An aspartate sat at the centre of the modelled binding site on the target, a bacterial DUF4242 domain-containing protein, just past a short methionine-alanine loop between helices. Every structure and binding effect described here was predicted by computation, and none was measured.

Target sequence: MNKYIATHTFKSEALRTQYYEVAGSMAPADIKAMVTGDKAVCLKNWTNGEKSMKAYCQWEADSPEAIIEQLGDMNNFFHTESEEMNDEIDFTSM

Starting antibody Fv: VH: QVQLVQSGAEVKKPGASVKVSCKASGYNFEIYGMHWVRQAPGQGLEWMGYIVPVIHLTKYNEKFRGKATMTSDTSASTAYMELSSLRSDDTAVYYCARNNYKSGGAAYWGQGTTVTVSS VL: DIVMTQSPSTLSASVGDRVTITCKASQDVYKVLAWYQQKPGKAPKLLISDATRLQSGVPSRFSGSGSGTEFTLTISSLQPDDFATYFCQQLWASPLTFGQGTKLEIK

Predicted complex (target, then binder):
Amino acid sequence: MNKYIATHTFKSEALRTQYYEVAGSMAPADIKAMVTGDKAVCLKNWTNGEKSMKAYCQWEADSPEAIIEQLGDMNNFFHTESEEMNDEIDFTSM
Amino acid sequence: QVQLVQSGAEVKKPGASVKVSCKASGYNFEIYGMHWVRQAPGQGLEWMGYIVPVIHLTKYNEKFRGKATMTSDTSASTAYMELSSLRSDDTAVYYCARNNYKSGGAAYWGQGTTVTVSS
Amino acid sequence: DIVMTQSPSTLSASVGDRVTITCKASQDVYKVLAWYQQKPGKAPKLLISDATRLQSGVPSRFSGSGSGTEFTLTISSLQPDDFATYFCQQLWASPLTFGQGTKLEIK
């Protein structure tokens, strides 16, 4: 697997609202299971509610296509573009 | 105004099936999770599972896998729970409940459906 | 499965008392915990979400605290309407388990 940063761009403000309502109605561990598969695993997610039309995810995945497949019906809410990003510096652990 | 109205009480014999309905109104049915909770006579609350229609998610408490089948009909804004191969220990009140936003618990409850299984 | 253990199972108290009910989780549920009130023959009523957030229309004498594995529901001055059974529920991970309940009775 390679490391990716995925950018999710909501298709509309209405779909952004629906996404947060859907995710908010799920148990957090069930959301984790939904984004954890054999070919793609989400490690981190960043969102900013109504302040942003974007959300970001850190993935380990076989390909960008594997990320799209893992997201399934969540793709109805946003478009996803992924960029491979394999190198990391964590300044808090140095 | 959010409302959940359940189907009426059922009396069944062992081995039968029952399908309980929960008709929702006052909100967008498909985007919120609908939960099923049972309460046997004189007992506590027991979570059975939930369904999130828009993402085709169904999550069961493993205790009820094979016993309970949860489905929904978005065009009718109705959730269903079918219990199969009924036994006397399936006698309980069955509730539907809608979670509030942000994993906030179930703010809206149906009135409950009493299912009685007796010889 | 995450086991939710409430204490006490039964509590006798008088009008005006301060009452505390405790809920312990077998593993970290963060703040993803709700409290319910149930009266005989009625559906549960949501009181507190996210361990501390009072629901609209719930009297301010109800409060919740805690995070992780230990949570409390407090009624600061018990009223006649508060005699009921109380349940906690974790909403962190399926199965979304309830505590066994605490019956609050008039002394």
């Amino acid at each position: 697997m390679n490391k990716y940063i995925a950018t999710h761009t909501f298709k509309s403000e209405a779909l952004r609202t629906q996404y947060y309502e859907v995710a908010g109605s799920m148990a957090p561990a069930d959301i984790k299971a939904m984004v954890t598969g054999d070919k793609a695993v989400c490690l981190k997610n960043w969102t900013n509610g109504e302040k942003s039309m974007k959300a970001y995810c850190q993935w380990e995945a076989d390909s960008p296509e594997a990320i799209i497949e893992q997201l399934g019906d969540m793709n109805n809410f946003f478009h996803t573009e992924s960029e491979e990003m394999n190198d990391e510096i964590d300044f808090t652990s140095m | 105004q959010v409302q959940l109205v359940q189907s009426g009480a059922e009396v069944k014999k062992p081995g039968a099936s029952v399908k309980v309905s929960c008709k929702a109104s006052g909100y967008n049915f498909e985007i919120y999770g609908m939960h099923w909770v049972r309460q046997a006579p004189g007992q506590g609350l027991e979570w059975m599972g939930y369904i999130v229609p828009v993402i085709h998610l169904t999550k069961y408490n493993e205790k009820f896998r094979g016993k309970a089948t949860m489905t929904s009909d978005t065009s009718a804004s109705t959730a269903y729970m079918e219990l199969s191969s009924l036994r006397s220990d399936d006698t309980a009140v069955y509730y539907c409940a809608r979670n509030n936003y942000k994993s906030g618990g179930a703010a809206y409850w149906g009135q409950g459906t009493t299912v009685t299984v007796s010889s | 499965d995450i086991v939710m253990t409430q204490s006490p199972s039964t509590l006798s108290a008088s009008v005006g008392d301060r009452v505390t009910i405790t809920c312990k989780a077998s593993q970290d549920v963060y703040k993803v915990l709700a409290w319910y009130q149930q009266k005989p023959g009625k559906a549960p009523k949501l009181l507190i979400s996210d361990a501390t957030r009072l629901q609209s229309g719930v009297p301010s004498r109800f409060s919740g605290s805690g995070s992780g594995t230990e949570f409390t529901l407090t009624i600061s001055s018990l009223q006649p309407d508060d005699f009921a059974t109380y349940f906690c529920q974790q909403l962190w991970a399926s199965p979304l388990t309830f505590g066994q309940g605490t019956k609050l009775e008039i002394k």

Numbering runs sequentially along each chain. H: and L: mark the antibody's heavy and light chains, and target residues carry no prefix.

In the starting model, that aspartate, Asp30, took hydrogen bonds from H:Tyr50 and L:Ser94 and formed a salt bridge with H:Lys59. CDR-H1 lay along Gln18, Glu21, Val22 and Ser25, CDR-H2 covered Met26, Asp73 and Phe77, and L:Trp92 rested on Pro28. Each mutant was built from and compared with the current lead, initially this design.

## Mutant 1

The predicted effect of H:Asn28Val/H:Tyr50Phe was negative. In CDR-H2, H:Tyr50 had packed against Met26 and Asp30 while hydrogen bonding to Asp30 and the Ala27 backbone. Phenylalanine, lacking the hydroxyl, only grazed Met26 and Asp30, and H:Ile55 also came off Met26. The missing hydroxyl probably mattered more than the faint Gln18 contact lost at H:28 in CDR-H1.

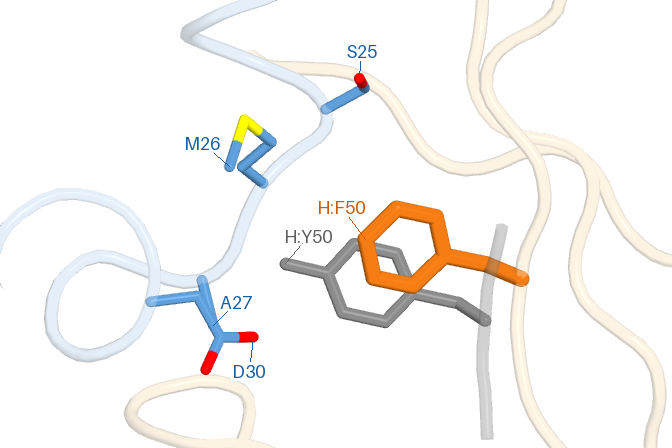
H:Tyr50Phe beside Ser25, Met26, Ala27 and Asp30, with the old side chain gray, the new one orange and target residues blue. Each close-up shows one of several predicted models, with close polar atoms joined by dashes; the text follows the consensus of the predictions, so the two can differ.

## Mutant 2

H:Ser103Gly/L:Leu96Met had a positive predicted effect and became the current lead. At L:96 in CDR-L3, leucine had scarcely reached Ala27, whereas the longer methionine settled against it. Neither residue at H:103 in CDR-H3 held a steady target contact. The new packing was a plausible cause, though the mutations were not separated.

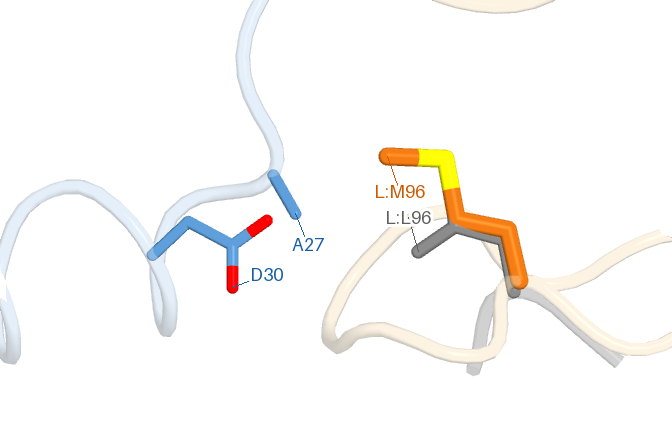
L:Leu96Met with target Ala27 and Asp30.

## Mutant 3

For H:Ile31Leu/L:Ser94Gly, the predicted effect was strongly negative. Leucine at H:31 in CDR-H1 kept Gln18 and traded Glu21 for Val22. Glycine at L:94 in CDR-L3 removed the hydrogen bond to Asp30, probably the costlier change, even though H:Lys59 gained a salt bridge there.

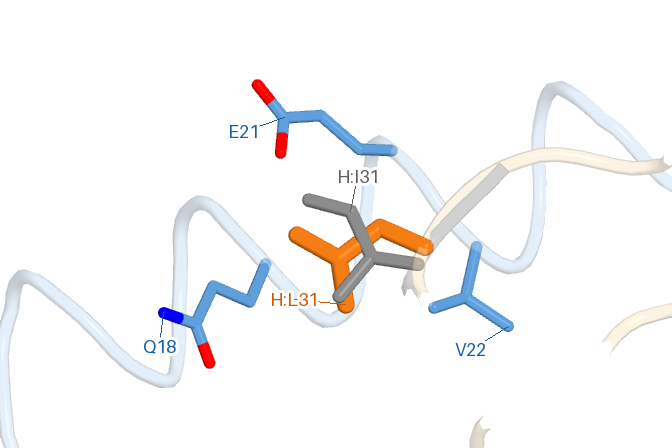
H:Ile31Leu with target Gln18, Glu21 and Val22.

## Mutant 4

H:Tyr50Pro/L:Ser94Thr produced a large negative predicted effect. Both original side chains had hydrogen bonded to Asp30, and the mutant could not be placed reliably on the target. Proline removed the aromatic ring and hydroxyl and may have distorted the backbone, while threonine added a methyl group near the aspartate's former position.

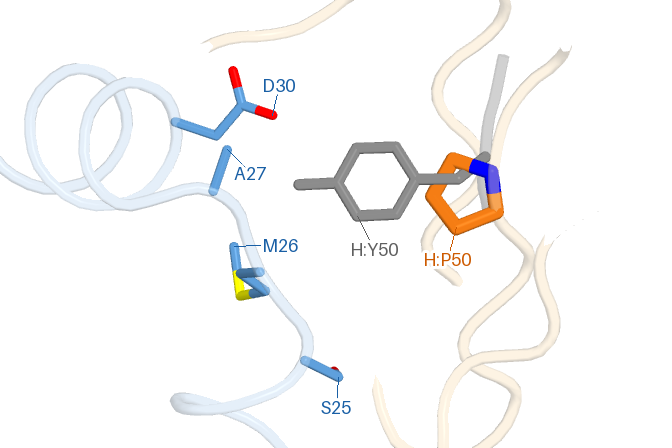
H:Tyr50Pro with target Ser25, Met26, Ala27 and Asp30.

## Mutant 5

The prediction for H:Asn28Asp/H:Val54Thr was negative. Aspartate at H:28 brushed Gln18, as asparagine had. In CDR-H2, H:Val54 had leaned on Phe77, but threonine only skimmed Val22, Asp73, Asn76 and Phe77. Valine and threonine are similar in shape, which suggested that this patch preferred a nonpolar partner.

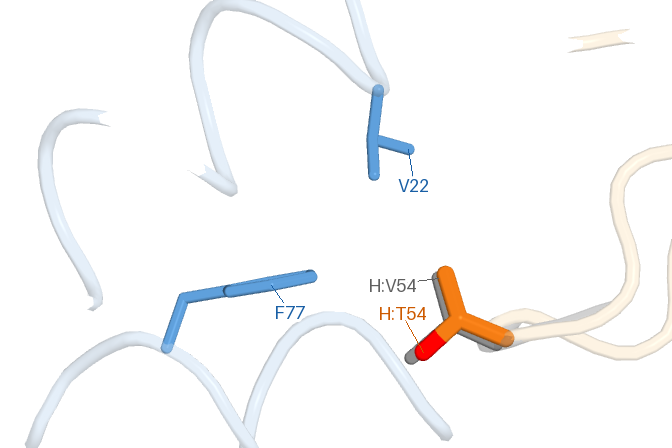
H:Val54Thr with target Val22 and Phe77.

## Mutant 6

With H:Asn28Tyr/H:Leu57Lys, the computed effect was sharply negative. Tyrosine at H:28 gave up the light touch on Gln18. Lysine at H:57 in CDR-H2 still lay against Met26, but H:Ile55 lost that methionine, and H:Tyr50 lost its Ala27 hydrogen bond and Asp30 packing. A charge beside this hydrophobic cluster may have unsettled its neighbours.

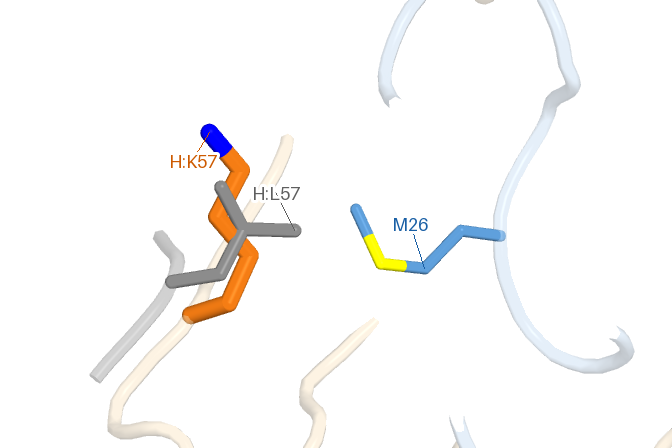
H:Leu57Lys with target Met26.

## Mutant 7

H:Asn99Gly/L:Met96Glu was predicted to have a negative effect. H:Asn99 in CDR-H3 had hydrogen bonded to the Ser25 backbone, and glycine made no lasting contact. Glutamate at L:96 replaced packing on Ala27 with a negative charge close to Asp30. Either the lost bond or repulsion could have outweighed a new contact between H:Ile55 and Met74.

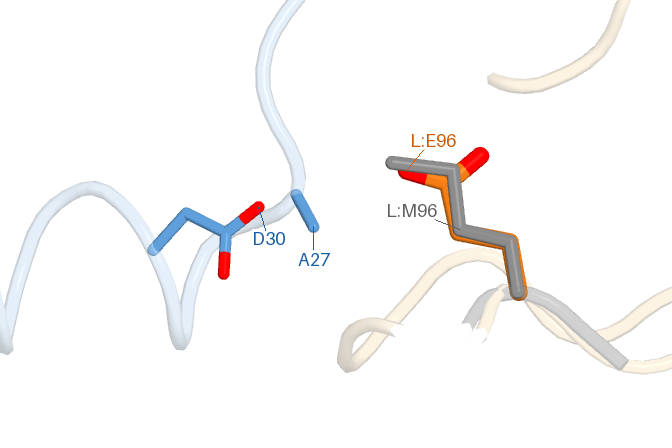
L:Met96Glu with target Ala27 and Asp30.

## Mutant 8

The predicted effect of H:His56Asn/H:Asn99Phe was strongly negative. Asparagine at H:56 in CDR-H2 preserved histidine's hydrogen bond to Asp73. Phenylalanine at H:99 could not bond to the Ser25 backbone and merely grazed that residue. Nearby, H:Tyr50 lost its Asp30 packing and H:Val52 met Val22, perhaps as the interface shifted around the bulky ring.

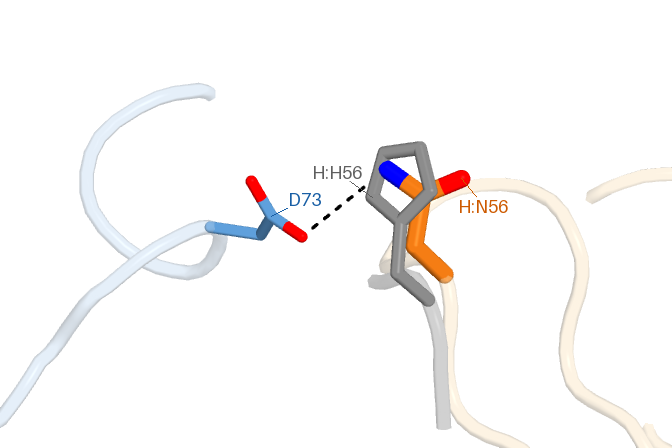
H:His56Asn with target Asp73.

## Mutant 9

H:Tyr50Phe/L:Ser94Thr had a large negative predicted effect. Though chemically conservative, the mutations altered both side chains that had hydrogen bonded to Asp30, and no dependable binding geometry emerged. Mutant 1 had retained a pose with H:Phe50, so threonine probably added to the damage, although the backgrounds differed.

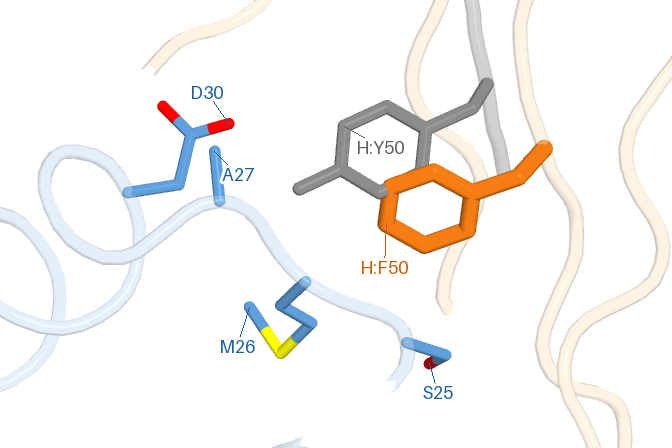
H:Tyr50Phe with target Ser25, Met26, Ala27 and Asp30.

## Mutant 10

For L:Leu91Phe/L:Ser94Arg, the prediction was strongly negative. Phenylalanine at L:91 in CDR-L3 stayed at the fringe of Ala27 and Pro28, like leucine. Arginine exchanged serine's hydrogen bond for packing and a salt bridge with Asp30. However, H:Tyr50 and H:Lys59 stopped packing on that aspartate, and H:His56 lost its bond to Asp73. The long side chain appeared to crowd out existing partners despite its complementary charge.

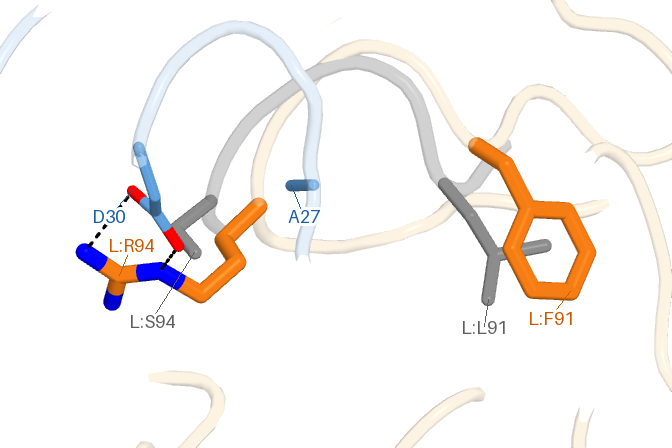
L:Leu91Phe/L:Ser94Arg with target Ala27 and Asp30.

## Mutant 11

H:Thr58Ile/H:Asn100Ala gave a positive predicted effect, and both mutations joined the current lead. Neither residue at H:58 in CDR-H2 engaged the target steadily, and alanine at H:100 in CDR-H3 dropped a marginal contact with Gly24. The contacts did not explain the gain.

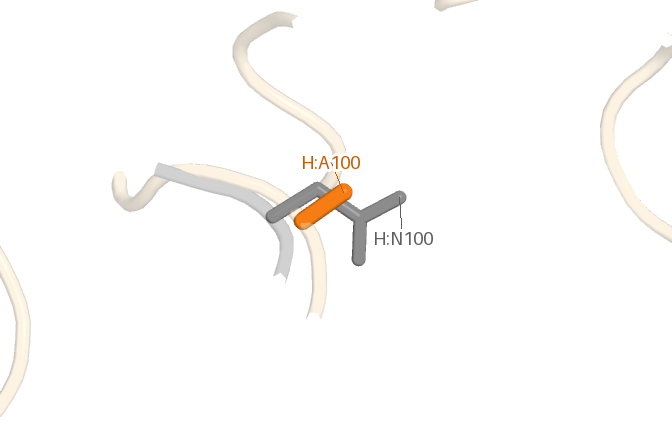
H:Asn100Ala, with no target residue near enough to draw.

## Mutant 12

The computed effect of H:His56Asn/L:Met96Leu was negative. Asparagine again kept the hydrogen bond to Asp73, while the return to leucine left Ala27 only lightly touched. This mirrored mutant 2 and supported a need for reach at L:96, although a cost from replacing histidine could not be excluded.

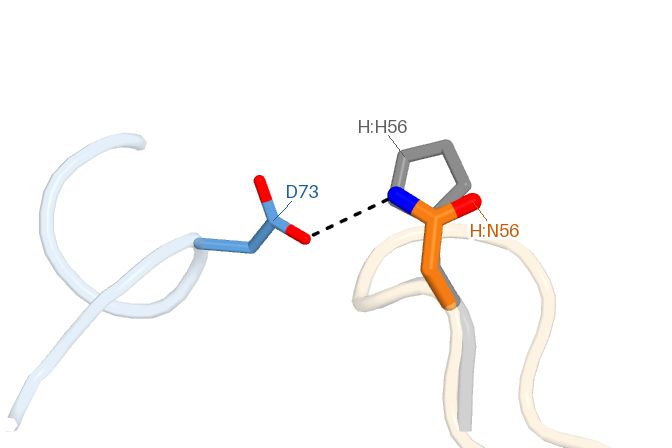
H:His56Asn with target Asp73.

## Mutant 13

H:Gly33His/H:Gly103Tyr carried a strongly negative predicted effect. The backbone of H:Gly33 in CDR-H1 had hydrogen bonded to Ser25, and H:Gly103 had just reached Gly24. The mutant yielded no trustworthy model of the complex. One or both rings may have lacked room where these loops approached the target.

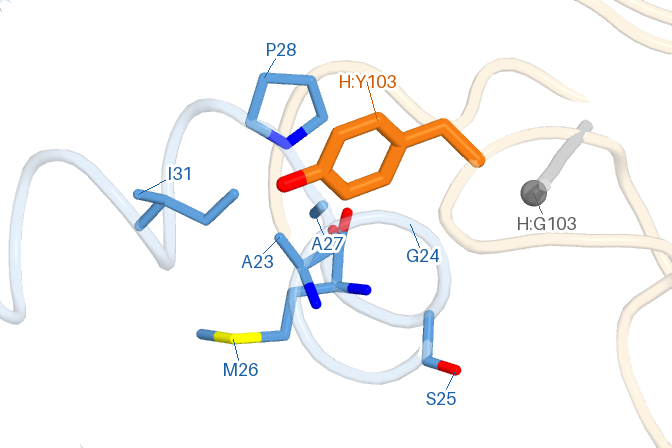
H:Gly103Tyr laid onto the earlier design's pose, with target Ala23 through Pro28 and target Ile31.

## Mutant 14

With H:Ala106Leu/L:Met96Gln, the predicted effect was positive, and this mutant became the current lead. Glutamine packed against Ala27 as methionine had, offering similar reach without glutamate's charge. Position H:106 in CDR-H3 had no steady target contact before or after. Elsewhere, H:Ile31 picked up Val22 and H:Ile55 let go of Phe77. These contacts did not show which mutation helped.

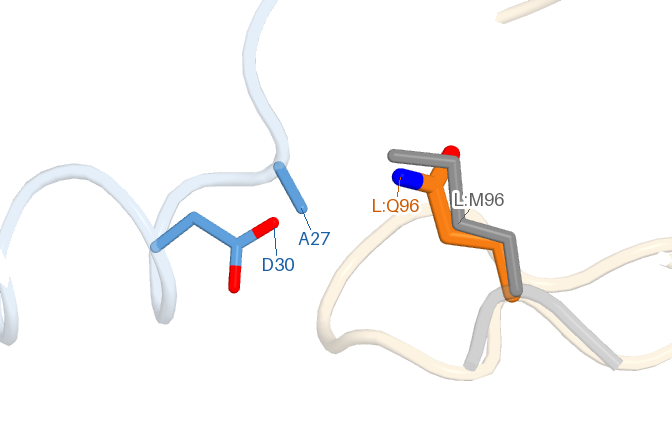
L:Met96Gln with target Ala27 and Asp30.

## Mutant 15

H:Gly104Ala/L:Leu91Asp had a negative predicted effect. Position H:104 in CDR-H3 remained without steady contact, aspartate at L:91 skimmed Ala27 and Pro28 as leucine had, and H:Ile55 regained Phe77. The contacts offered no clear cause, though a charge beside nonpolar residues or a less flexible loop might have contributed.

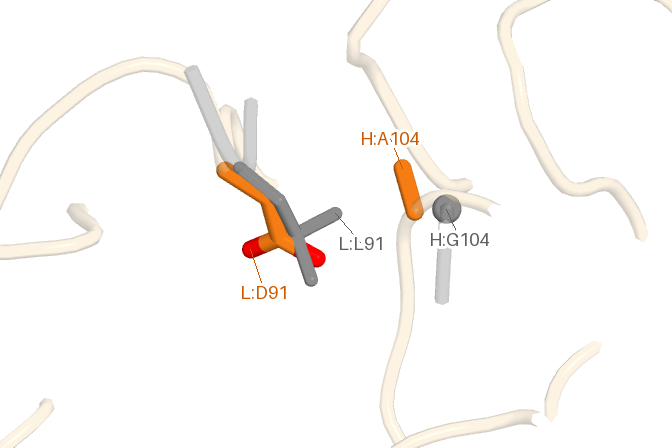
H:Gly104Ala/L:Leu91Asp, with no target residue near enough to draw.

## Final design

Mutant 14 ranked best overall, with predicted binding far better than that of the starting design. It carried H:Thr58Ile/H:Asn100Ala/H:Ser103Gly/H:Ala106Leu/L:Leu96Gln, and its interface was modelled with confidence.

Final sequence: VH: QVQLVQSGAEVKKPGASVKVSCKASGYNFEIYGMHWVRQAPGQGLEWMGYIVPVIHLIKYNEKFRGKATMTSDTSASTAYMELSSLRSDDTAVYYCARNAYKGGGLAYWGQGTTVTVSS VL: DIVMTQSPSTLSASVGDRVTITCKASQDVYKVLAWYQQKPGKAPKLLISDATRLQSGVPSRFSGSGSGTEFTLTISSLQPDDFATYFCQQLWASPQTFGQGTKLEIK

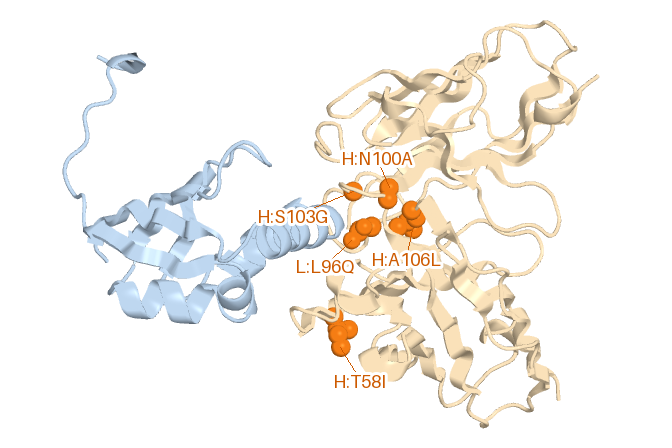
The whole final complex, with the target pale blue, the binder pale orange and side chains that differ from the start as orange spheres.

## What the predictions favored

Because mutations came in pairs, preferences at single positions remained inferences. Around Asp30, the predictions favored well-placed hydroxyls: tyrosine at H:50, which also bonded to the Ala27 backbone, and a small serine at L:94. At L:96 they favored a long, uncharged side chain reaching Ala27, such as glutamine or methionine.

Nonpolar H:Ile31, H:Val54, H:Ile55 and H:Leu57 covered the patch formed by Val22, Met26 and Phe77, while L:Trp92 and L:Val32 held Pro28. Compact H:Gly33 and H:Asn99 fitted against Ser25, aromatic H:Tyr32 and H:Tyr101 met Glu21, and H:His56 hydrogen bonded to Asp73.

The predictions argued against replacing H:Tyr50 or L:Ser94, even to gain a salt bridge. They also disfavored mutants with acidic residues at L:91 or L:96, polar or charged ones at H:54 or H:57, and bulky rings at H:33, H:99 or H:103.